The starting design is a 124-residue nanobody that sits with CDR2 against a helix of its target, a Penicillium serine aminopeptidase S33 domain-containing protein, and CDR3 spanning that helix and a neighbouring strand. All structures and binding effects described here are computational predictions, not measurements.

Target sequence: MSFGGTVSACSAAVDRRPKAVVMVCPLFSYVQPHKADKAYALLIKDRVSQLRKNEPLSIAPFTPKGDNPIGMGGAGGPGGIEAYNLMKAASELGHTDYRDRLTLQTYQKLAMFRPMEYMNMVKAPVMMIIPELDDISPVSEQREALSRVKGFKREYLAKGKGHLNIATGDGSAEMVAATVDFLEATLEGTLE

Starting design: QVQLQESGGGLVQAGGSLRLSCAASGRTRSLLIMGWFRQAPGKEREFVAAIIPRNRFTYDADSVKGRFAISRDNAKNTVYLQMNSLKPEDTAVYYCAARSSYSTVKSPEDYDYWGQGTQVTVSS

Backbone model:
């Protein structure tokens, strides 16, 4: 799902053991172009500070307005606000393993990750589940990534769904049933 | 490349039952979802039920849940709609539909193939 979807596809680009890849709202863009230079200047300043033995800086991934300081995901639309509210609610549950901040060097590594460039190397059958209203991972980028797959591929368009509600509520059972149908066809060798 | 033919419509009294059939012919192995829609005079085409033929997973519209059941046979490219406890409000032309793509099942614009329709009339 999301980042995990693109990690799975990149693993399948070189690892031939997986029999299929299912991506749910995969995220392909990790830095908005118009924020890149400001974000990189901050990342370099933080790395230099760490060389002087200071602690790494960390930031919340979303503001209350849904903005992403380094441009990861959408441009601060409804999905970004929803993401902030979800992360705030998770933090308020008080679990000791939850962290509501990421180090800037984590964002640097994400900014260097280019999963779009590896999609044409995937040989296993691919299903991509695309939320119609995804404003965190642009639908056009998800479709572009799927178009680069040279092997067998299927799209599932989840109408009325966004990035964060894809697996819940009305229509989620039919999405799961379609995913099971794809996996069964893969195992039977009957994909068409 | 796929043809759909409905049968089994007719006149029935309220509380009665009908079974609609939809026979698919042509390149049917490409079909991923089959379903039923209905259209009453002066109304838009309404989702009734859908099935994924391979795993027999079904969806029913809330208005027919518990009264209608979609199914398929094992030996034929045929889908059925069993309609029980029929009401006058169920009076419509019923259309079989099929598609070669995955998406949410309720939207008629996403279906590639349509039958000619069969009239169901429920008298009071």
């Amino acid at each position: 799902m999301s980042f995990g979807g693109t990690v799975s596809a990149c693993s399948a680009a070189v690892d031939r053991r997986p029999k299929a890849v299912v991506m749910v709202c995969p995220l392909f863009s990790y830095v908005q172009p118009h924020k890149a230079d400001k974000a990189y200047a901050l990342l370099i300043k933080d790395r230099v500070s760490q060389l002087r033995k200071n602690e790494p800086l960390s930031i919340a991934p979303f503001t209350p307005k849904g903005d992403n300081p380094i441009g990861m995901g959408g441009a601060g639309g409804p999905g970004g606000i929803e993401a902030y509210n979800l992360m705030k609610a998770a933090s308020e549950l008080g679990h000791t393993d939850y962290r509501d901040r990421l180090t800037l060097q984590t964002y640097q590594k994400l900014a260097m990750f280019r999963p779009m460039e590896y999609m044409n190397m995937v040989k296993a059958p691919v299903m991509m589940i695309i939320p119609e209203l995804d404003d965190i991972s642009p639908v056009s980028e998800q479709r572009e990534a799927l178009s680069r797959v040279k092997g067998f591929k299927r799209e599932y368009l989840a109408k009325g769904k966004g990035h964060l509600n894809i697996a819940t509520g009305d229509g989620s059972a039919e999405m799961v049933a379609a995913t099971v149908d794809f996996l069964e066809a893969t195992l039977e060798g009957t994909l068409e | 490349q796929v043809q759909l033919q409905e049968s089994g419509g007719g006149l029935v009294q309220a509380g009665g039952s009908l079974r609609l059939s939809c026979a698919a012919s042509g390149r049917t192995r490409s079909l991923l979802i089959m379903g039923w829609f209905r259209q009453a005079p002066g109304k838009e085409r309404e989702f009734v039920a859908a099935i994924i033929p391979r795993n027999r997973f079904t969806y029913d519209a809330d208005s027919v849940k518990g009264r209608f059941a979609i199914s398929r046979d094992n030996a034929k490219n045929t889908v059925y709609l069993q309609m029980n406890s029929l009401k006058p409000e169920d009076t419509a032309v019923y259309y079989c539909a099929a598609r070669s793509s995955y998406s949410t099942v309720k939207s008629p614009e996403d279906y590639d193939y349509w039958g000619q329709g069969t009239q169901v009339t429920v008298s009071s």

Numbering is sequential along each chain and follows no antibody scheme. Binder I52, R54, N55, F57 and Y59 line the target helix from A173 to E188. Binder Y102 reaches both helix and strand, while binder E109 and D110 form salt bridges with target K159.

The first variant, I52V, shortens a CDR2 side chain that rests on target A177 and D181. Its predicted binding strength is far lower than for the starting design, which remains the running best. No reliable pose emerges, suggesting that valine leaves too little bulk against the helix.

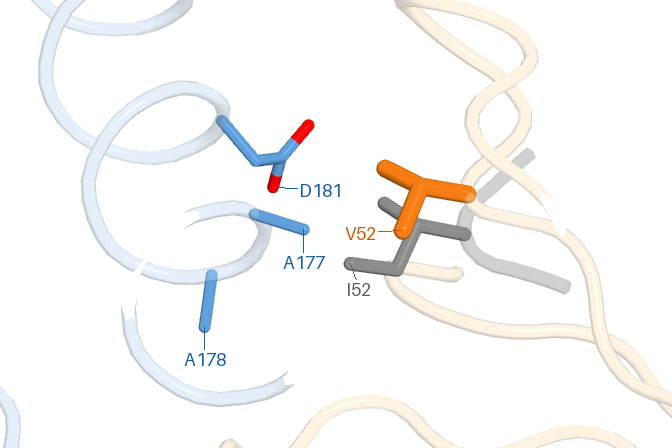
I52V beside target A177, A178 and D181, with the old side chain gray, the new one orange and target residues blue. In every panel, a dashed line is a polar contact in that particular model; the text goes by what most predictions agree on, which may be fewer bonds.

L32P replaces a CDR1 leucine lying against target R154. When introduced into this binder, it is predicted to impair binding severely. The complex cannot be placed with confidence, perhaps because proline restricts the backbone and distorts the loop.

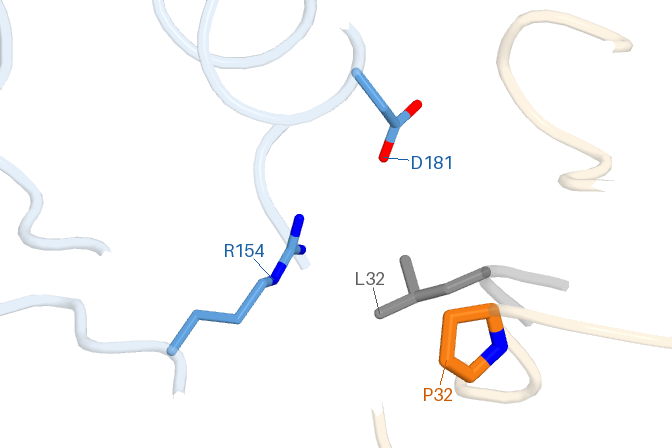
L32P beside target R154 and D181.

S30R/Y59M changes a CDR1 serine with no stable contact and a CDR2 tyrosine that touches target E174 and hydrogen-bonds to its backbone. The prediction flags this pair as probably tighter than the running best, and both substitutions carry forward. Binder M59 keeps the packing without the hydrogen bond, R30 grazes target E192, and binder T104 gains a hydrogen bond to the backbone of target K159. A flexible methionine or added positive charge near an acidic surface may help, but their effects are not separated.

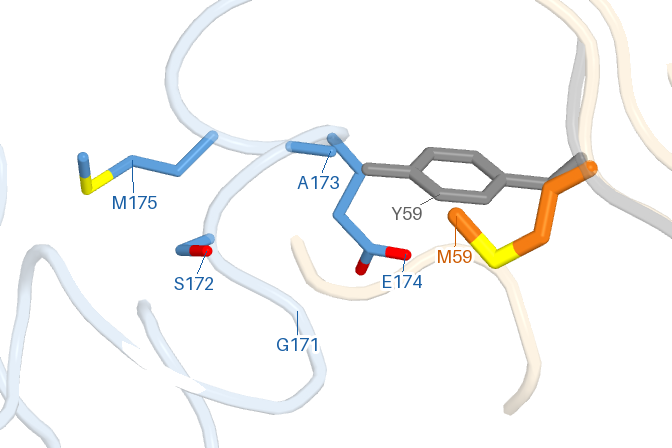
Y59M beside target A173, E174 and M175.

In L32F/Y102F, the leucine being replaced only brushes target R154 and D181. The CDR3 tyrosine nestles among target M127, R154, Y156, A178 and D181, hydrogen-bonding to D181 and the F182 backbone. Computed binding strength is lower than for the running best. Binder F32 meets target A178 and D181, but binder F102 retains only target R154 and Y156, and binder T104 and E109 lose contacts with target K159. The missing hydroxyl is a plausible cause, although extra bulk at position 32 may contribute.

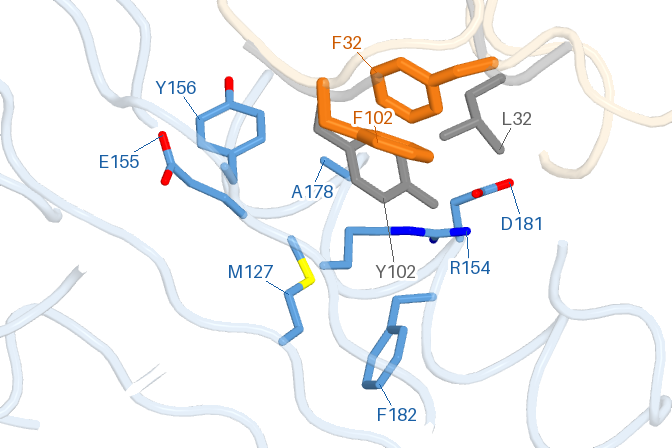
L32F/Y102F beside target M127, R154, Y156, A178, D181 and F182.

F57L removes a CDR2 ring covering target A173, E174 and A177. In this binder, it is expected to impair binding greatly. The leucine reaches only target A177, and binder N55 and T104 lose their hydrogen bonds to the target backbone, though binder D110 gains packing against target K159. A broad ring probably covers this alanine-bearing helix face better.

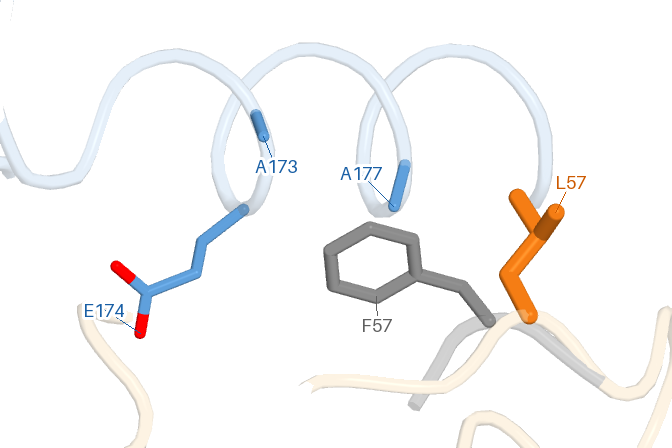
F57L beside target A173, E174 and A177.

I52H/S103L alters the isoleucine on target A177 and D181 and a CDR3 serine hydrogen-bonded to the backbone of target L157. The pair is flagged as probably far looser than the running best in the prediction. No dependable pose is found; either larger side chain could crowd its site.

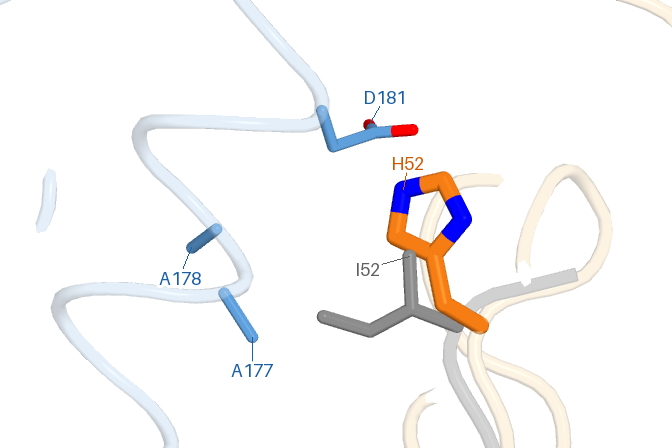
I52H laid onto the earlier design's pose, beside target A177, A178 and D181.

R54L/Y102V replaces the tyrosine spanning helix and strand, along with a CDR2 arginine that lies on target D181, E184 and A185 and forms salt bridges with D181 and E188. Modelled binding strength falls far below that of the running best. The pose is unresolved, possibly because both polar partners of target D181 disappear at once.

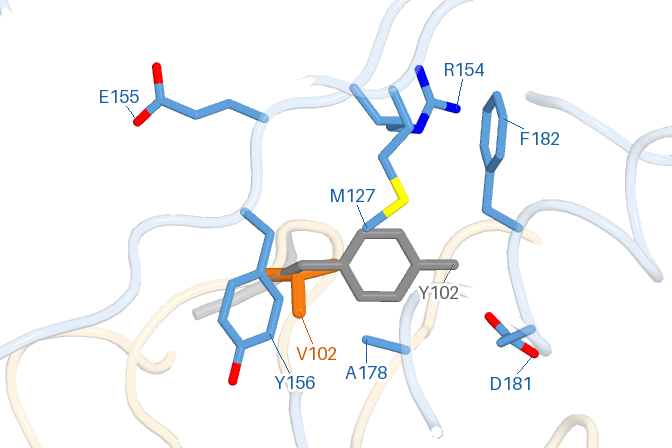
Y102V laid onto the earlier design's pose, beside target M127, R154, Y156 and D181.

R54N/S103N puts asparagine in place of that arginine and of the serine bonded to target L157. Together, the substitutions are predicted to impair binding sharply. No clear placement results. A short, neutral amide cannot reproduce the arginine's reach or charge, though the change at position 103 may matter too.

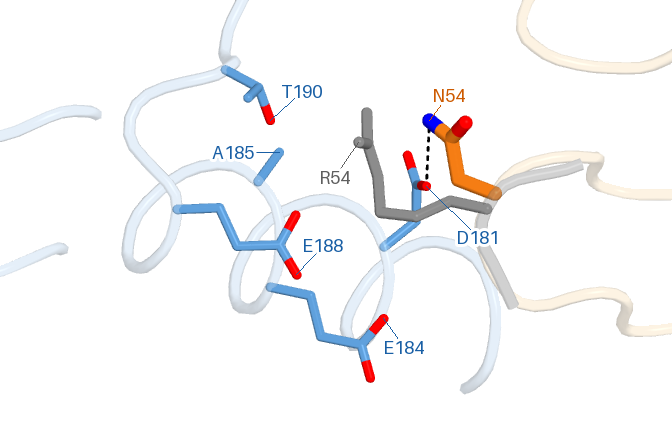
R54N beside target D181, E184, A185 and E188.

M59Y/S103T restores tyrosine where methionine touches target E174 and adds a methyl group to the serine facing target L157. The calculation flags it as probably much looser than the running best, with no trustworthy pose. Since the starting design docks with Y59, suspicion falls on threonine branching close to the target strand, but S103T is not tested alone.

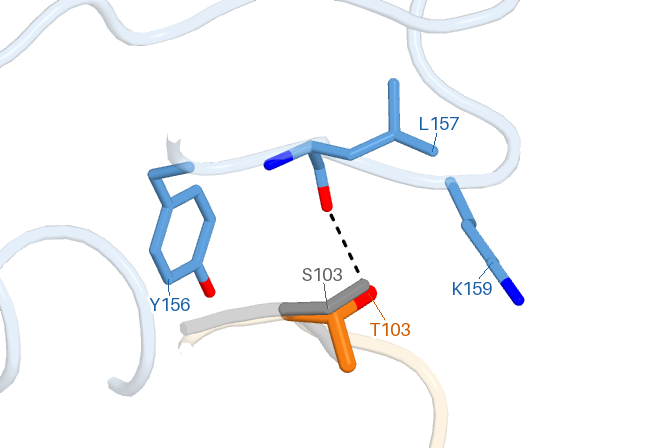
S103T beside target Y156, L157 and K159.

I52L moves the branch point of the side chain on target A177 and D181 without changing its size. Predicted binding strength is far lower than for the running best, and the pose is uncertain. Taken with the valine and histidine variants, this suggests that the site depends on isoleucine's shape as well as its hydrophobicity.

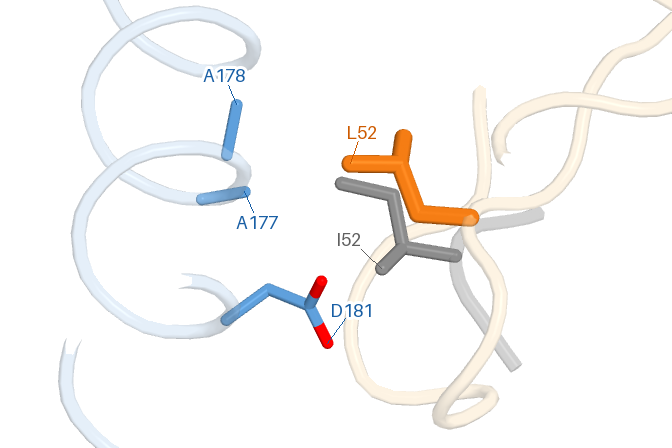
I52L beside target A177, A178 and D181.

R29Y/E109T replaces a CDR1 arginine paired with target E192 and a CDR3 glutamate paired with target K159. When introduced, it impairs computed binding. The tyrosine leans on target E192, the threonine scarcely reaches target K159, and binder T104 loses its hydrogen bond to that lysine's backbone. Neutral contacts apparently fail to make up for the salt bridges.

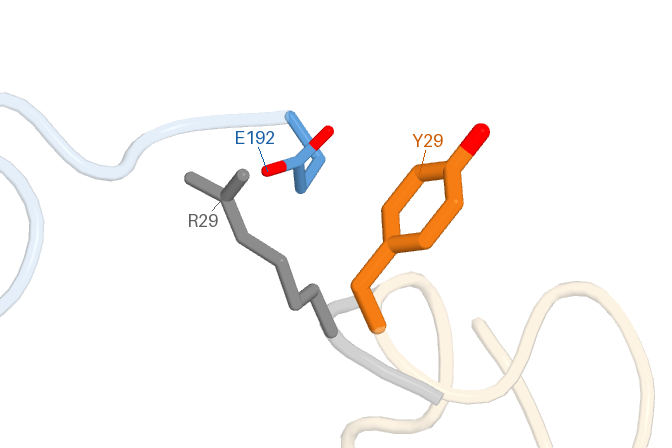
R29Y beside target E192.

R29K/F57R changes the same partner of target E192 and the ring over target A173, E174 and A177. It is flagged as probably far looser in the prediction. Binder K29 makes no lasting contact, and R57 touches only target A177. Binder N55 trades its hydrogen bond to target A177 for one to E184, while binder R54 gains one to target T190. The reduced helix coverage echoes F57L and may explain much of the loss.

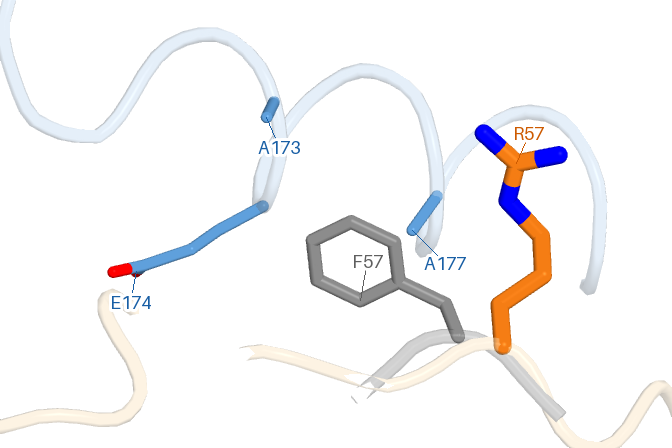
F57R beside target A173, E174 and A177.

R54K/E109S exchanges the arginine bridging target D181 and E188 and the glutamate bridging target K159. Expected binding strength is far below that of the running best. No settled pose emerges. Lysine may be a poor stand-in for the broad guanidinium group, or the lost acid may be responsible.

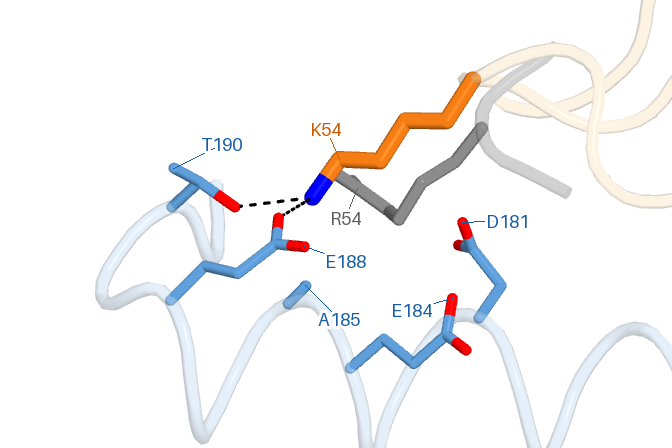
R54K beside target D181, E184, A185 and E188.

N55Y/E109N replaces a CDR2 asparagine hydrogen-bonded to the backbone of target A177, and again the glutamate at target K159. In this binder, the pair greatly impairs modelled binding. With no reliable pose, crowding by tyrosine and loss of the salt bridge both remain possible causes.

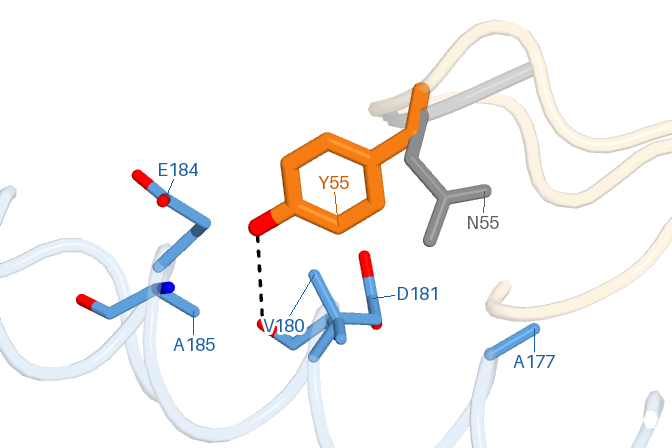
N55Y beside target A177, V180, D181 and E184.

R54I changes only the arginine that stretches along the target helix from D181 to E188. The prediction marks it as probably far looser than the running best, and gives no firm placement. As in the other variants at this position, the acidic helix seems to favor arginine's combination of length, charge and hydrogen bonding.

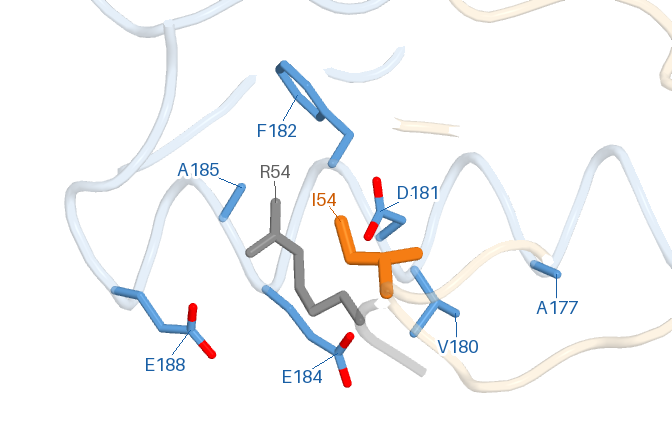
R54I laid onto the earlier design's pose, beside target D181, E184, A185 and E188.

S107Y enlarges a CDR3 serine that only skims target K159. Predicted binding strength is higher than for the running best, and the substitution is kept. The tyrosine lies against that lysine, plausibly using its ring to cover the hydrocarbon part of the side chain. Binder I52 also gains contact with target A178, while binder Y102 forms a backbone-to-backbone hydrogen bond with target L157 and binder S103 packs beside it, suggesting a closer overall fit.

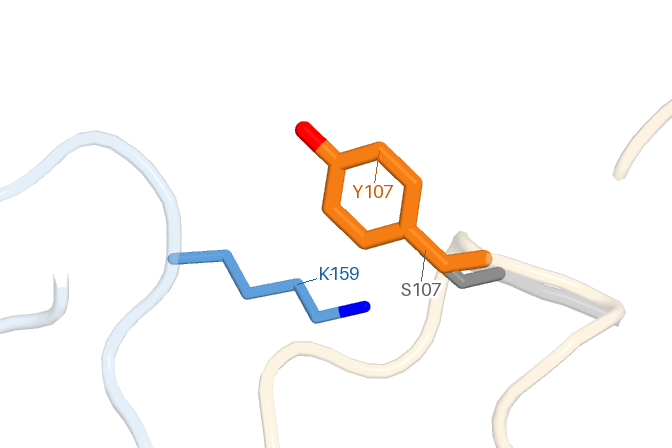
S107Y beside target K159.

R99K/D110E changes a CDR3 arginine with no persistent target contact and lengthens the aspartate paired with target K159. When introduced, it is predicted to improve binding, and both substitutions are kept. Binder E110 retains the salt bridge and now also packs against the lysine. Binder R54 loses its salt bridge to target E188, and binder S103 its hydrogen bond to target L157. Glutamate's extra reach may account for the gain, though the contacts cannot reveal any contribution from R99K.

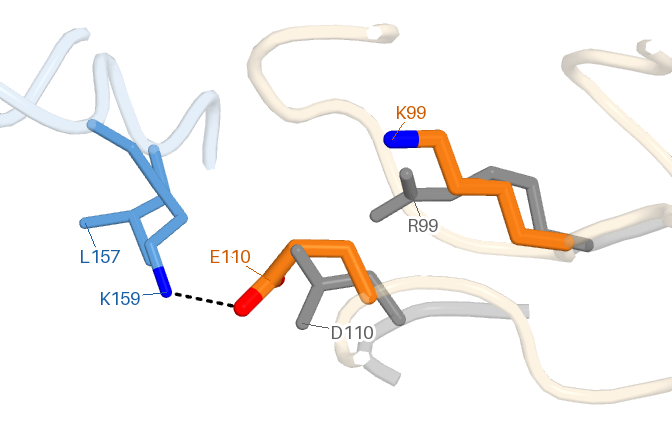
R99K/D110E with target L157 and K159.

The overall best design carries S30R/Y59M/R99K/S107Y/D110E. It is predicted to bind far better than the starting design, with a confidently modelled interface.

Final design: QVQLQESGGGLVQAGGSLRLSCAASGRTRRLLIMGWFRQAPGKEREFVAAIIPRNRFTMDADSVKGRFAISRDNAKNTVYLQMNSLKPEDTAVYYCAAKSSYSTVKYPEEYDYWGQGTQVTVSS

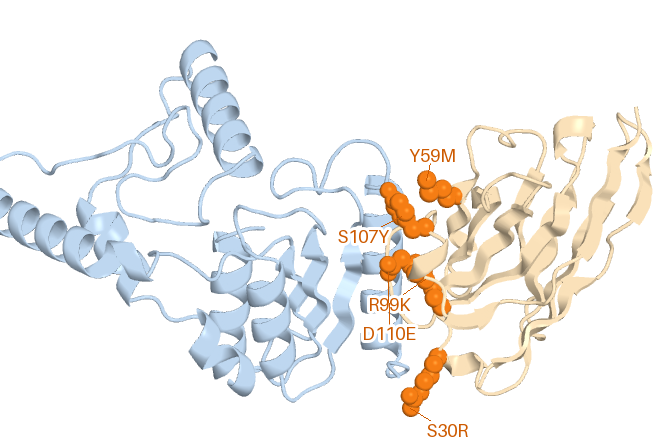
The final complex, with the target pale blue, the binder pale orange and side chains that differ from the start as orange spheres.

Against the target helix, the predictions favor a closely fitted CDR2: isoleucine at binder position 52, arginine at 54 to pair with target D181, a compact hydrogen-bonding asparagine at 55 and an aromatic ring at 57. In CDR3 they favor tyrosine at 102, spanning helix and strand, and a small serine at 103. Target K159 is best surrounded by a tyrosine at binder position 107 and glutamates at 109 and 110, while binder R29 complements target E192. Of these preferences, only those at 52, 54, 57 and 107 rest on single substitutions. The predictions argue against reshaping binder I52, replacing R54, removing the ring at 57 or the hydroxyl at 102, enlarging 55 or 103, placing proline at 32, and neutralizing the outlying salt bridges.